# Editing a nanobody against a metallo-beta-lactamase domain protein

The target was a metallo-beta-lactamase domain-containing protein from a Gammaproteobacteria bacterium, possibly a single domain of it. All structures and binding effects here are computed predictions that experiments would have to confirm.

Target sequence: MFSGDTTTNDGLWNTLNNKPPFDMLIVEAAFSDADRELSIASRHYCPELLAADLLKLAHRPKIYLTHPKPGDEDTIFTECRAHLSGYDLHRLCAGDSFTL

Starting nanobody: EVQLQASGGGFVQPGGSLRLSCAASGYTFSIYAIGWFRQAPGKEREFVSAIGIDGSGGTYYADSVKGRFTISRDNSKNTVYLQMNSLRAEDTATYYCAPMEFEGGFYFNPSSSYWGQGTQVTVSS

The predicted pose of the binder on its target:
Amino acid sequence: MFSGDTTTNDGLWNTLNNKPPFDMLIVEAAFSDADRELSIASRHYCPELLAADLLKLAHRPKIYLTHPKPGDEDTIFTECRAHLSGYDLHRLCAGDSFTL
Amino acid sequence: EVQLQASGGGFVQPGGSLRLSCAASGYTFSIYAIGWFRQAPGKEREFVSAIGIDGSGGTYYADSVKGRFTISRDNSKNTVYLQMNSLRAEDTATYYCAPMEFEGGFYFNPSSSYWGQGTQVTVSS
Repeated sequence: MFSGDTTTNDGLWNTLNNKPPFDMLIVEAAFSDADRELSIASRHYCPELLAADLLKLAHRPKIYLTHPKPGDEDTIFTECRAHLSGYDLHRLCAGDSFTL
Repeated sequence: EVQLQASGGGFVQPGGSLRLSCAASGYTFSIYAIGWFRQAPGKEREFVSAIGIDGSGGTYYADSVKGRFTISRDNSKNTVYLQMNSLRAEDTATYYCAPMEFEGGFYFNPSSSYWGQGTQVTVSS
């Protein structure tokens, strides 16, 4: 079973790299770089840590960023573009509450 | 192994609406996040929308469809829907649905062998 720790799991990257190329990767980038310590403590990415881990990915899918801390959305995306300048980055828009 | 079948495509004029269905066969549908994707001829497949396995998983949309498309699911019918409103010519594509794999905090699409036939949406005046 793979852990919930998204910032440091090298077994994860081996698993992803051994899959056939995939079209997209959705990842939470919850914190700005200014919140790096909280990012580490909560095991959710900030842009610097995300970029360091994405270097381990052999594939180059479209990267979709989600779940930014409210109020920091633009800062987080701007920092991600700076750290990941060679990647095809997109931000996702969260929808309204799910309803059936 | 889950197999998903997309249906409900058709021809529609700009500004019109269609509702696509993604129905599961086989395994229990309710434990998968589901994504909609589309591919126009000569273009790469692109993400359209996704829905999580419960209310806390939420819904997600590409910028190009936000406000026009609505994703929903009915777990009692093992079906995910994509309501497409205010359709534009650039929405013309083959639409696919697929379960989203989750690993280590990342969602990603399955391999190409999983995509099935899709359903054609053509928006033309």

Residues are numbered sequentially along each chain, not by an antibody scheme.

The nanobody's CDR3 loop lay along a target strand, with Y107 and N109 hydrogen-bonding to its backbone. Binder F106 and F108 rested among hydrophobic residues of that strand and its surroundings, including a helix, while F37, F47 and M100 gathered around target M24. Binder T59 and Y61 formed backbone bonds with target G95 and C93. Salt bridges joined binder E44, R45 and E101 to target K62, D23 and K19, respectively. This design was the first running best.

## Trial 1: F106R/Y107E

Binder F106 touched target L12, W13, L25, V27 and Y45, while Y107 lay against target I26 and bonded to its backbone. F106R/Y107E was a large predicted loss for binding. No reliable pose emerged, plausibly because the new charges were costly to bury against a nonpolar surface.

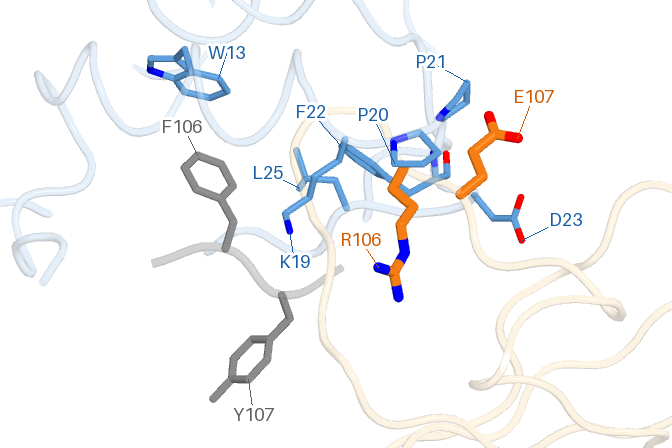
F106R/Y107E laid onto the earlier pose near target W13, F22 and L25, with old side chains gray, new ones orange and target residues blue. Here and below, any dashes link polar atoms that lie close in one sampled model; only those that persist from model to model count as bonds in the text.

## Trial 2: E103V/G105H/N109S

Binder E103 touched target L12, G105 grazed T6 and I26, and N109 hydrogen-bonded to D23 and M24. With E103V/G105H/N109S, the modelled binder appeared to bind less tightly. Its placement was uncertain, and no single edit could be blamed.

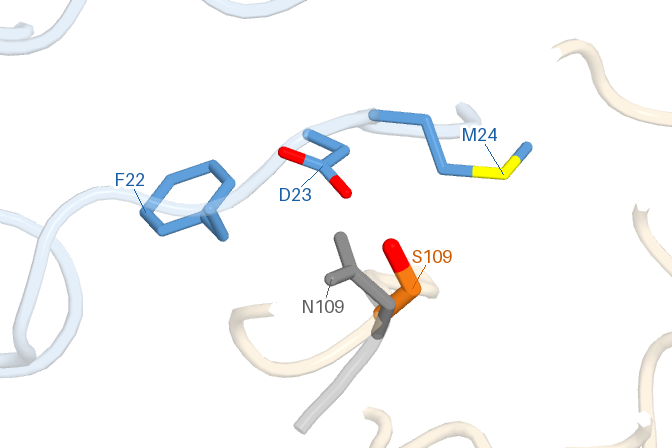
N109S beside target F22, D23 and M24.

## Trial 3: F106D

This edit replaced only the ring lying among target L12, W13, L25, V27 and Y45. Given F106D, the model expected diminished binding. The pose was unresolved, but a short, charged side chain probably suited this hydrophobic patch poorly.

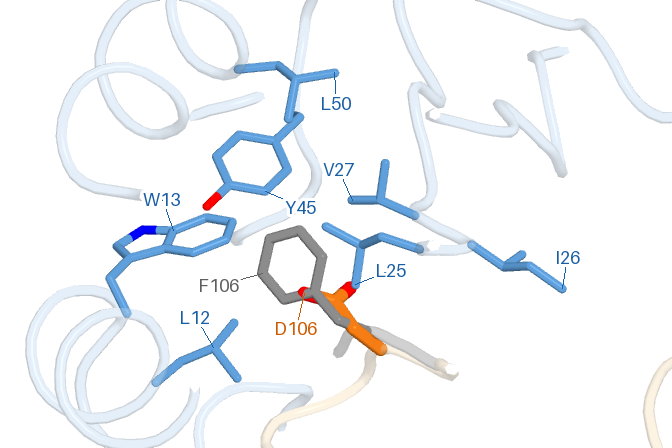
F106D among target L12, W13, L25, V27 and Y45.

## Trial 4: F106E/Y107R/F108D

Beside F106 in its patch and Y107 on target I26, binder F108 contacted target L16, K19, F22 and L25. F106E/Y107R/F108D was a large computed loss for binding. No dependable pose remained, and charging this aromatic stretch likely removed much of the interface's hydrophobic core.

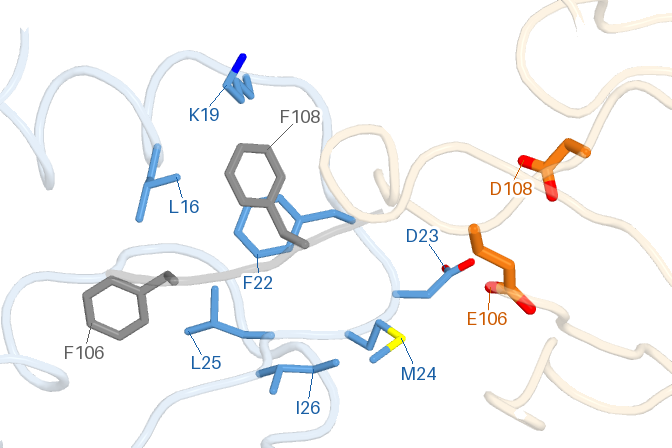
F106E and F108D laid onto the earlier pose near target L16, K19, F22 and L25.

## Trial 5: T59A/E103K/Y107K

Binder T59, in CDR2, bonded to target G95 and touched F98, while E103 met target L12 and Y107 met I26. With T59A/E103K/Y107K, the binder was predicted to hold the target less tightly. It could not be placed with confidence, so contacts offered no explanation.

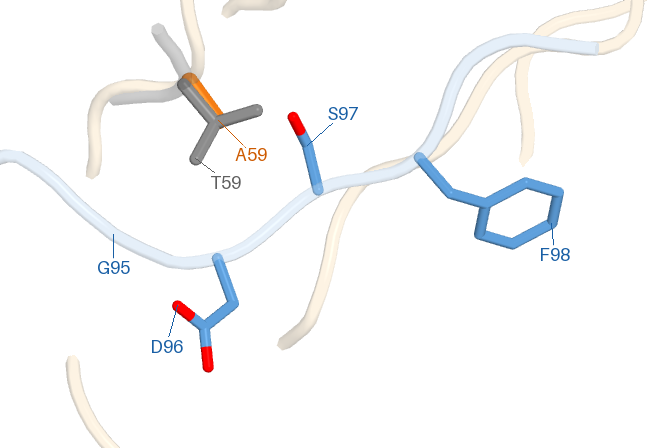
T59A near target G95, S97 and F98.

## Trial 6: I51M/N109Y

Binder I51 had no consistent target contact, whereas N109 sat against target D23 and M24. Given I51M/N109Y, the model expected weaker binding. The pose was unsettled. Tyrosine may have been too bulky there, though an indirect effect of I51M remained possible.

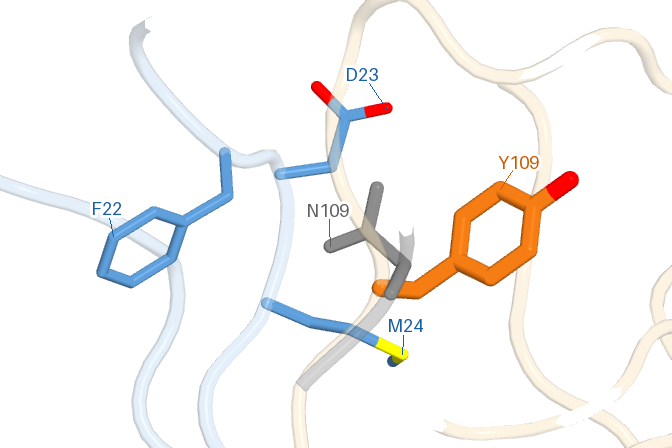
N109Y beside target F22, D23 and M24.

## Trial 7: T59Q/G104S/Y107F

Binder T59 and Y107 made backbone bonds with target G95 and I26, and G104 brushed target S3, T6 and L12. T59Q/G104S/Y107F was roughly binding-neutral in the prediction, so the start remained the running best. The backbone bonds survived, Q59 lost the contact with target F98, and S104 settled against L12. Binder F107 still covered I26, suggesting that the tyrosine hydroxyl was dispensable.

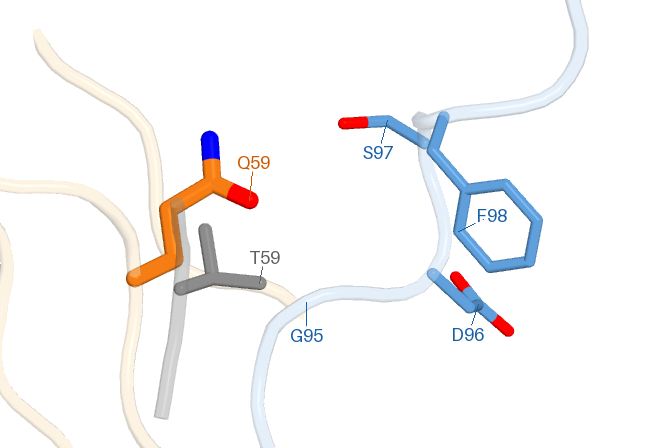
T59Q near target G95, S97 and F98.

## Trial 8: N109L

Binder N109 hydrogen-bonded to the side chain of target D23 and the backbone of D23 and M24. With N109L, the modelled binder appeared to bind more tightly, and it became the running best. L109 kept the backbone bonds and lay against M24, while binder S111 gained contact with target P21 and a hydrogen bond to D23. Leucine probably suited the nonpolar methionine better, with serine taking over the polar role.

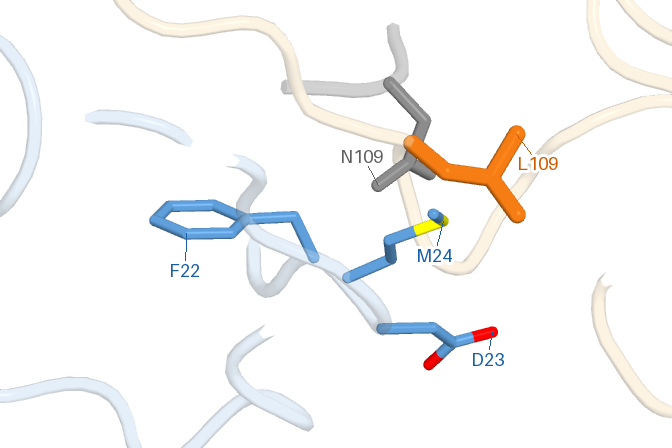
N109L beside target F22, D23 and M24.

## Trial 9: S111K

Binder S111 rested on target P21 and hydrogen-bonded to both P21 and D23. Given S111K, the model expected reduced binding. K111 kept a backbone bond to P21 and formed a salt bridge with D23, but lost serine's other hydrogen bonds. A small hydroxyl apparently fitted this loop better than a long, complementary charge.

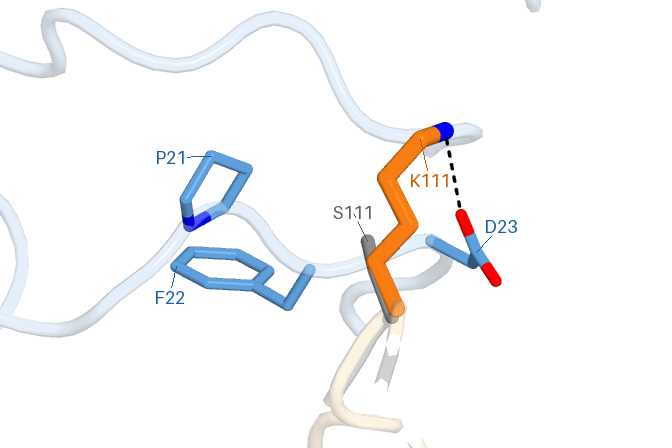
S111K beside target P21, F22 and D23.

## Trial 10: F106V/F108I

In the running best, F106 touched target W13, L25, V27 and Y45, and F108 touched target K19, F22 and L25. F106V/F108I was a large predicted gain for binding, and both edits were carried forward. V106 met target L12, L25 and V27, I108 met L16, K19 and F22, and binder E103 gained a salt bridge to K19. The smaller, branched side chains may have let CDR3 settle closer to the target helix, although neither edit was tested alone.

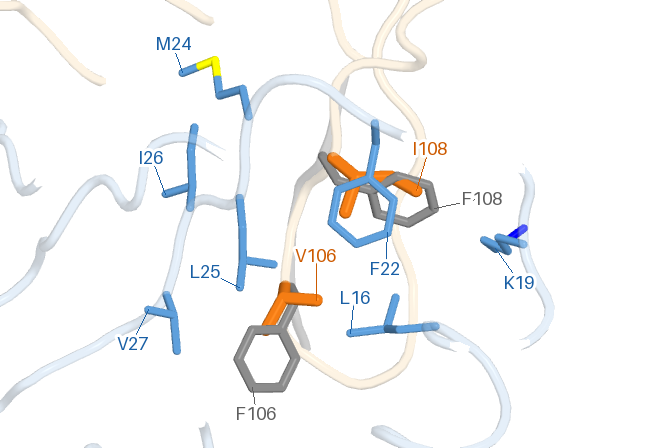
F106V/F108I among target L16, K19, F22, L25 and V27.

## Trial 11: T59I/G104W/I108M

Binder T59 bonded to target G95, G104 skimmed L12, and I108 contacted L16, K19 and F22. With T59I/G104W/I108M, computed binding was less tight. I59 added target S97, W104 spread across T8, G11, L12 and T15, and M108 kept the same partners, while binder E103 lost target L16. The mostly expanded contacts did not explain the decline.

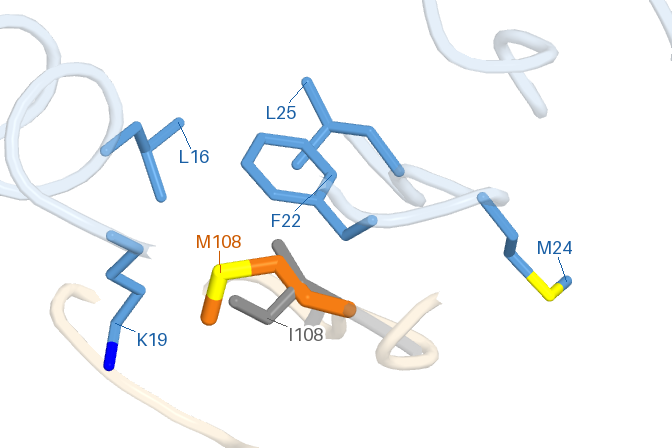
I108M near target L16, K19 and F22.

## Trial 12: E103R/P110Q/S111D

Binder E103 touched target L16 and paired with K19, P110 lightly met P21 through D23, and S111 bonded to P21 and D23. Given E103R/P110Q/S111D, the model expected greatly diminished binding. No trustworthy pose resulted. Repulsion was a plausible cause, with arginine introduced near target K19 and aspartate near D23.

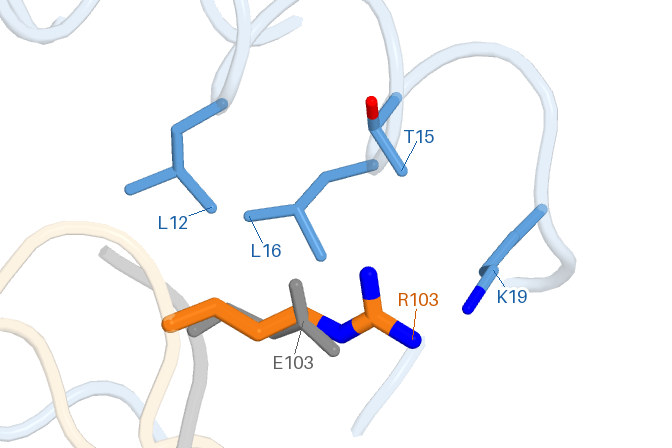
E103R near target L12, T15, L16 and K19.

## Trial 13: Y107K/S111E

Binder Y107 lay along target I26, and S111 held target P21 and D23. Y107K/S111E was a large modelled loss for binding. K107 retained both the backbone bond and the contact with I26, but E111 lost serine's bonds and sat close to the negative D23. That repulsion likely contributed, though losing the aromatic ring may also have mattered.

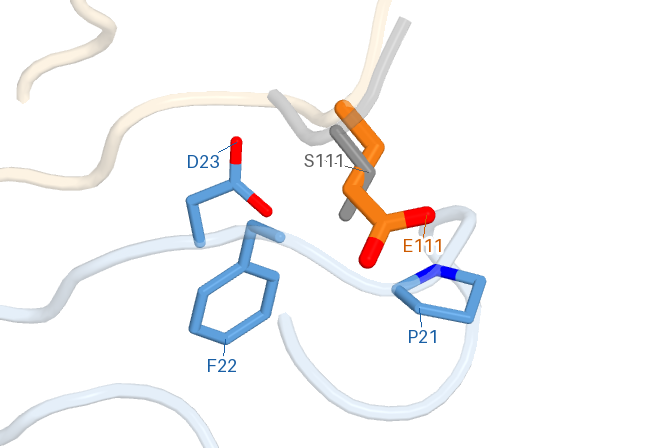
S111E beside target P21, F22 and D23.

## Trial 14: T59Y/G104Y/V106W

Binder T59 bonded to target G95, G104 grazed L12, and V106 sat among L12, L25 and V27. With T59Y/G104Y/V106W, the binder was predicted to bind far less tightly. Y59 kept its backbone bond, Y104 reached target M1 and L12, and W106 exchanged L12 for W13, Y45 and L54. Binder S111 no longer rested on target P21, hinting that the added bulk shifted CDR3.

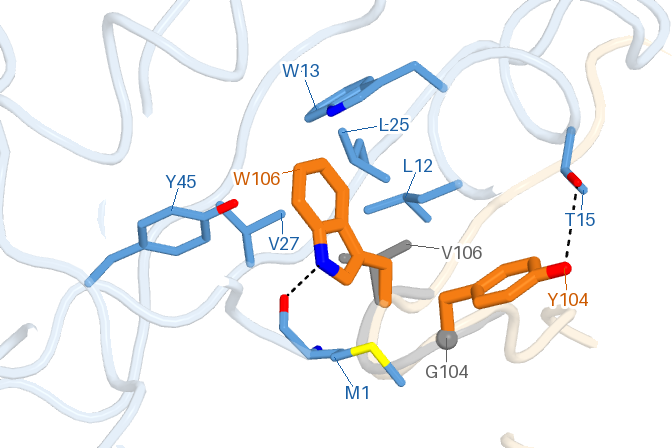
V106W and G104Y among target M1, L12, W13, L25, V27 and Y45.

## Trial 15: T59L/I108S

Binder T59 bonded to target G95, and I108 touched target L16, K19 and F22. Given T59L/I108S, the model expected poorer binding. L59 preserved the backbone bond, but S108 reached only F22. Lost hydrophobic contact at 108 was a likely cause, though it was not isolated.

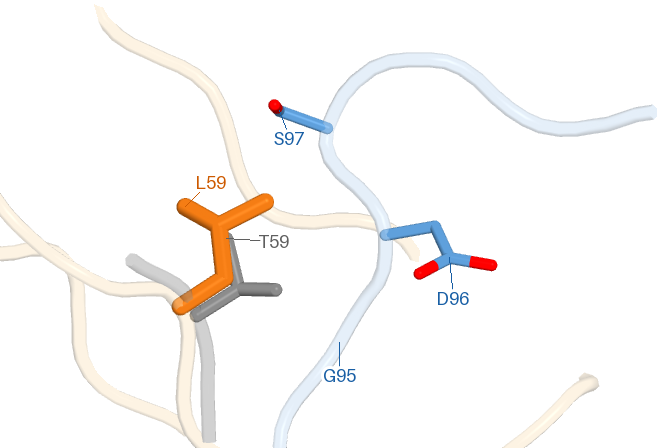
T59L near target G95, D96 and S97.

## Trial 16: E103V/G104Q/G105T

Binder E103 touched target L16 and formed a salt bridge with K19, G104 scarcely reached L12, and G105 had no stable contact. E103V/G104Q/G105T was a predicted gain for binding and became the running best. V103 lay against target L16 and K19, Q104 rested on L12, and T105 brushed it, while binder I108 lost K19. Better coverage of the helix, or a stiffer loop with fewer glycines, may have outweighed the lost salt bridge. E103V had also appeared in trial 2 with different partners, so its own contribution stayed unclear.

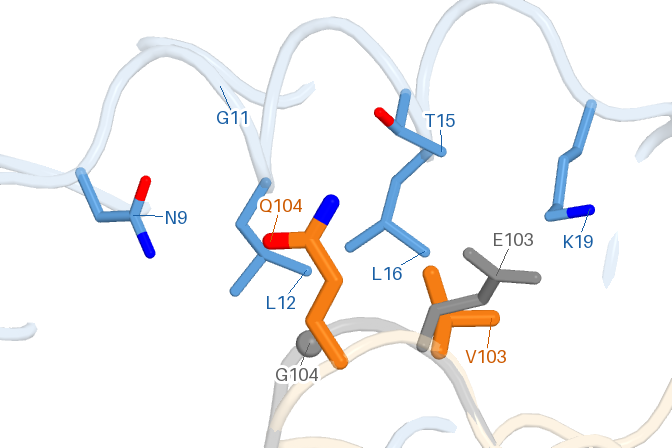
E103V and G104Q near target L12, T15, L16 and K19.

## Trial 17: M100A

Binder M100 lay against target M24 and I26. With M100A, the modelled binder appeared to bind far less tightly. A100 made no lasting target contact. Binder S111 loosened from target P21 and binder D63 lost its salt bridge to target R91, although I108 gained target L16 and K19. The long methionine probably filled a space that helped seat the wider interface.

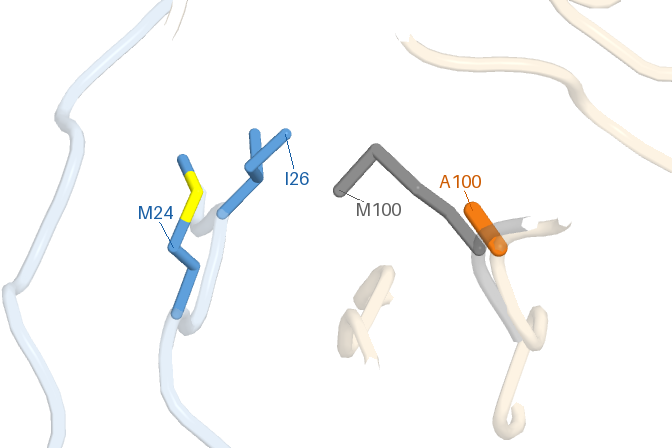
M100A beside target M24 and I26.

## The final design

The best design came from trial 16 and carried E103V/G104Q/G105T/F106V/F108I/N109L. Its predicted binding was far better than the start's, and its interface was modelled with confidence.

Final sequence: EVQLQASGGGFVQPGGSLRLSCAASGYTFSIYAIGWFRQAPGKEREFVSAIGIDGSGGTYYADSVKGRFTISRDNSKNTVYLQMNSLRAEDTATYYCAPMEFVQTVYILPSSSYWGQGTQVTVSS

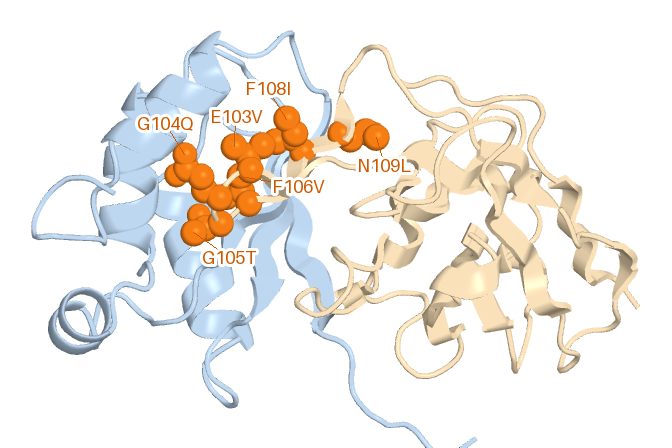
The final complex, with the target pale blue, the binder pale orange and side chains that differ from the start as orange spheres.

## What this target wants

The predictions favored a largely hydrophobic CDR3 whose positions 107 and 109 paired with the backbone of target D23, M24 and I26. They preferred methionine to alanine at binder 100, compact branched side chains at 106 and 108 together, and leucine at 109. Tyrosine or phenylalanine appeared to serve at 107, and serine suited 111, beside target P21 and D23. Valine, glutamine and threonine at 103 to 105 were favored as a set along the target helix.

Unedited binder residues supplied the rest: F37 and F47 on target M24, Y60 on T66 and H67, backbone bonds from T59 and Y61, and salt bridges from E44, D63 and E101.

The predictions disfavored designs with charges at 106 to 108 or at 111, large aromatics at 104 or 109, tryptophan at 106, or very short side chains at 100 or 108. Most of these were seen only in combination, so the clearest warnings were against F106D, S111K and M100A.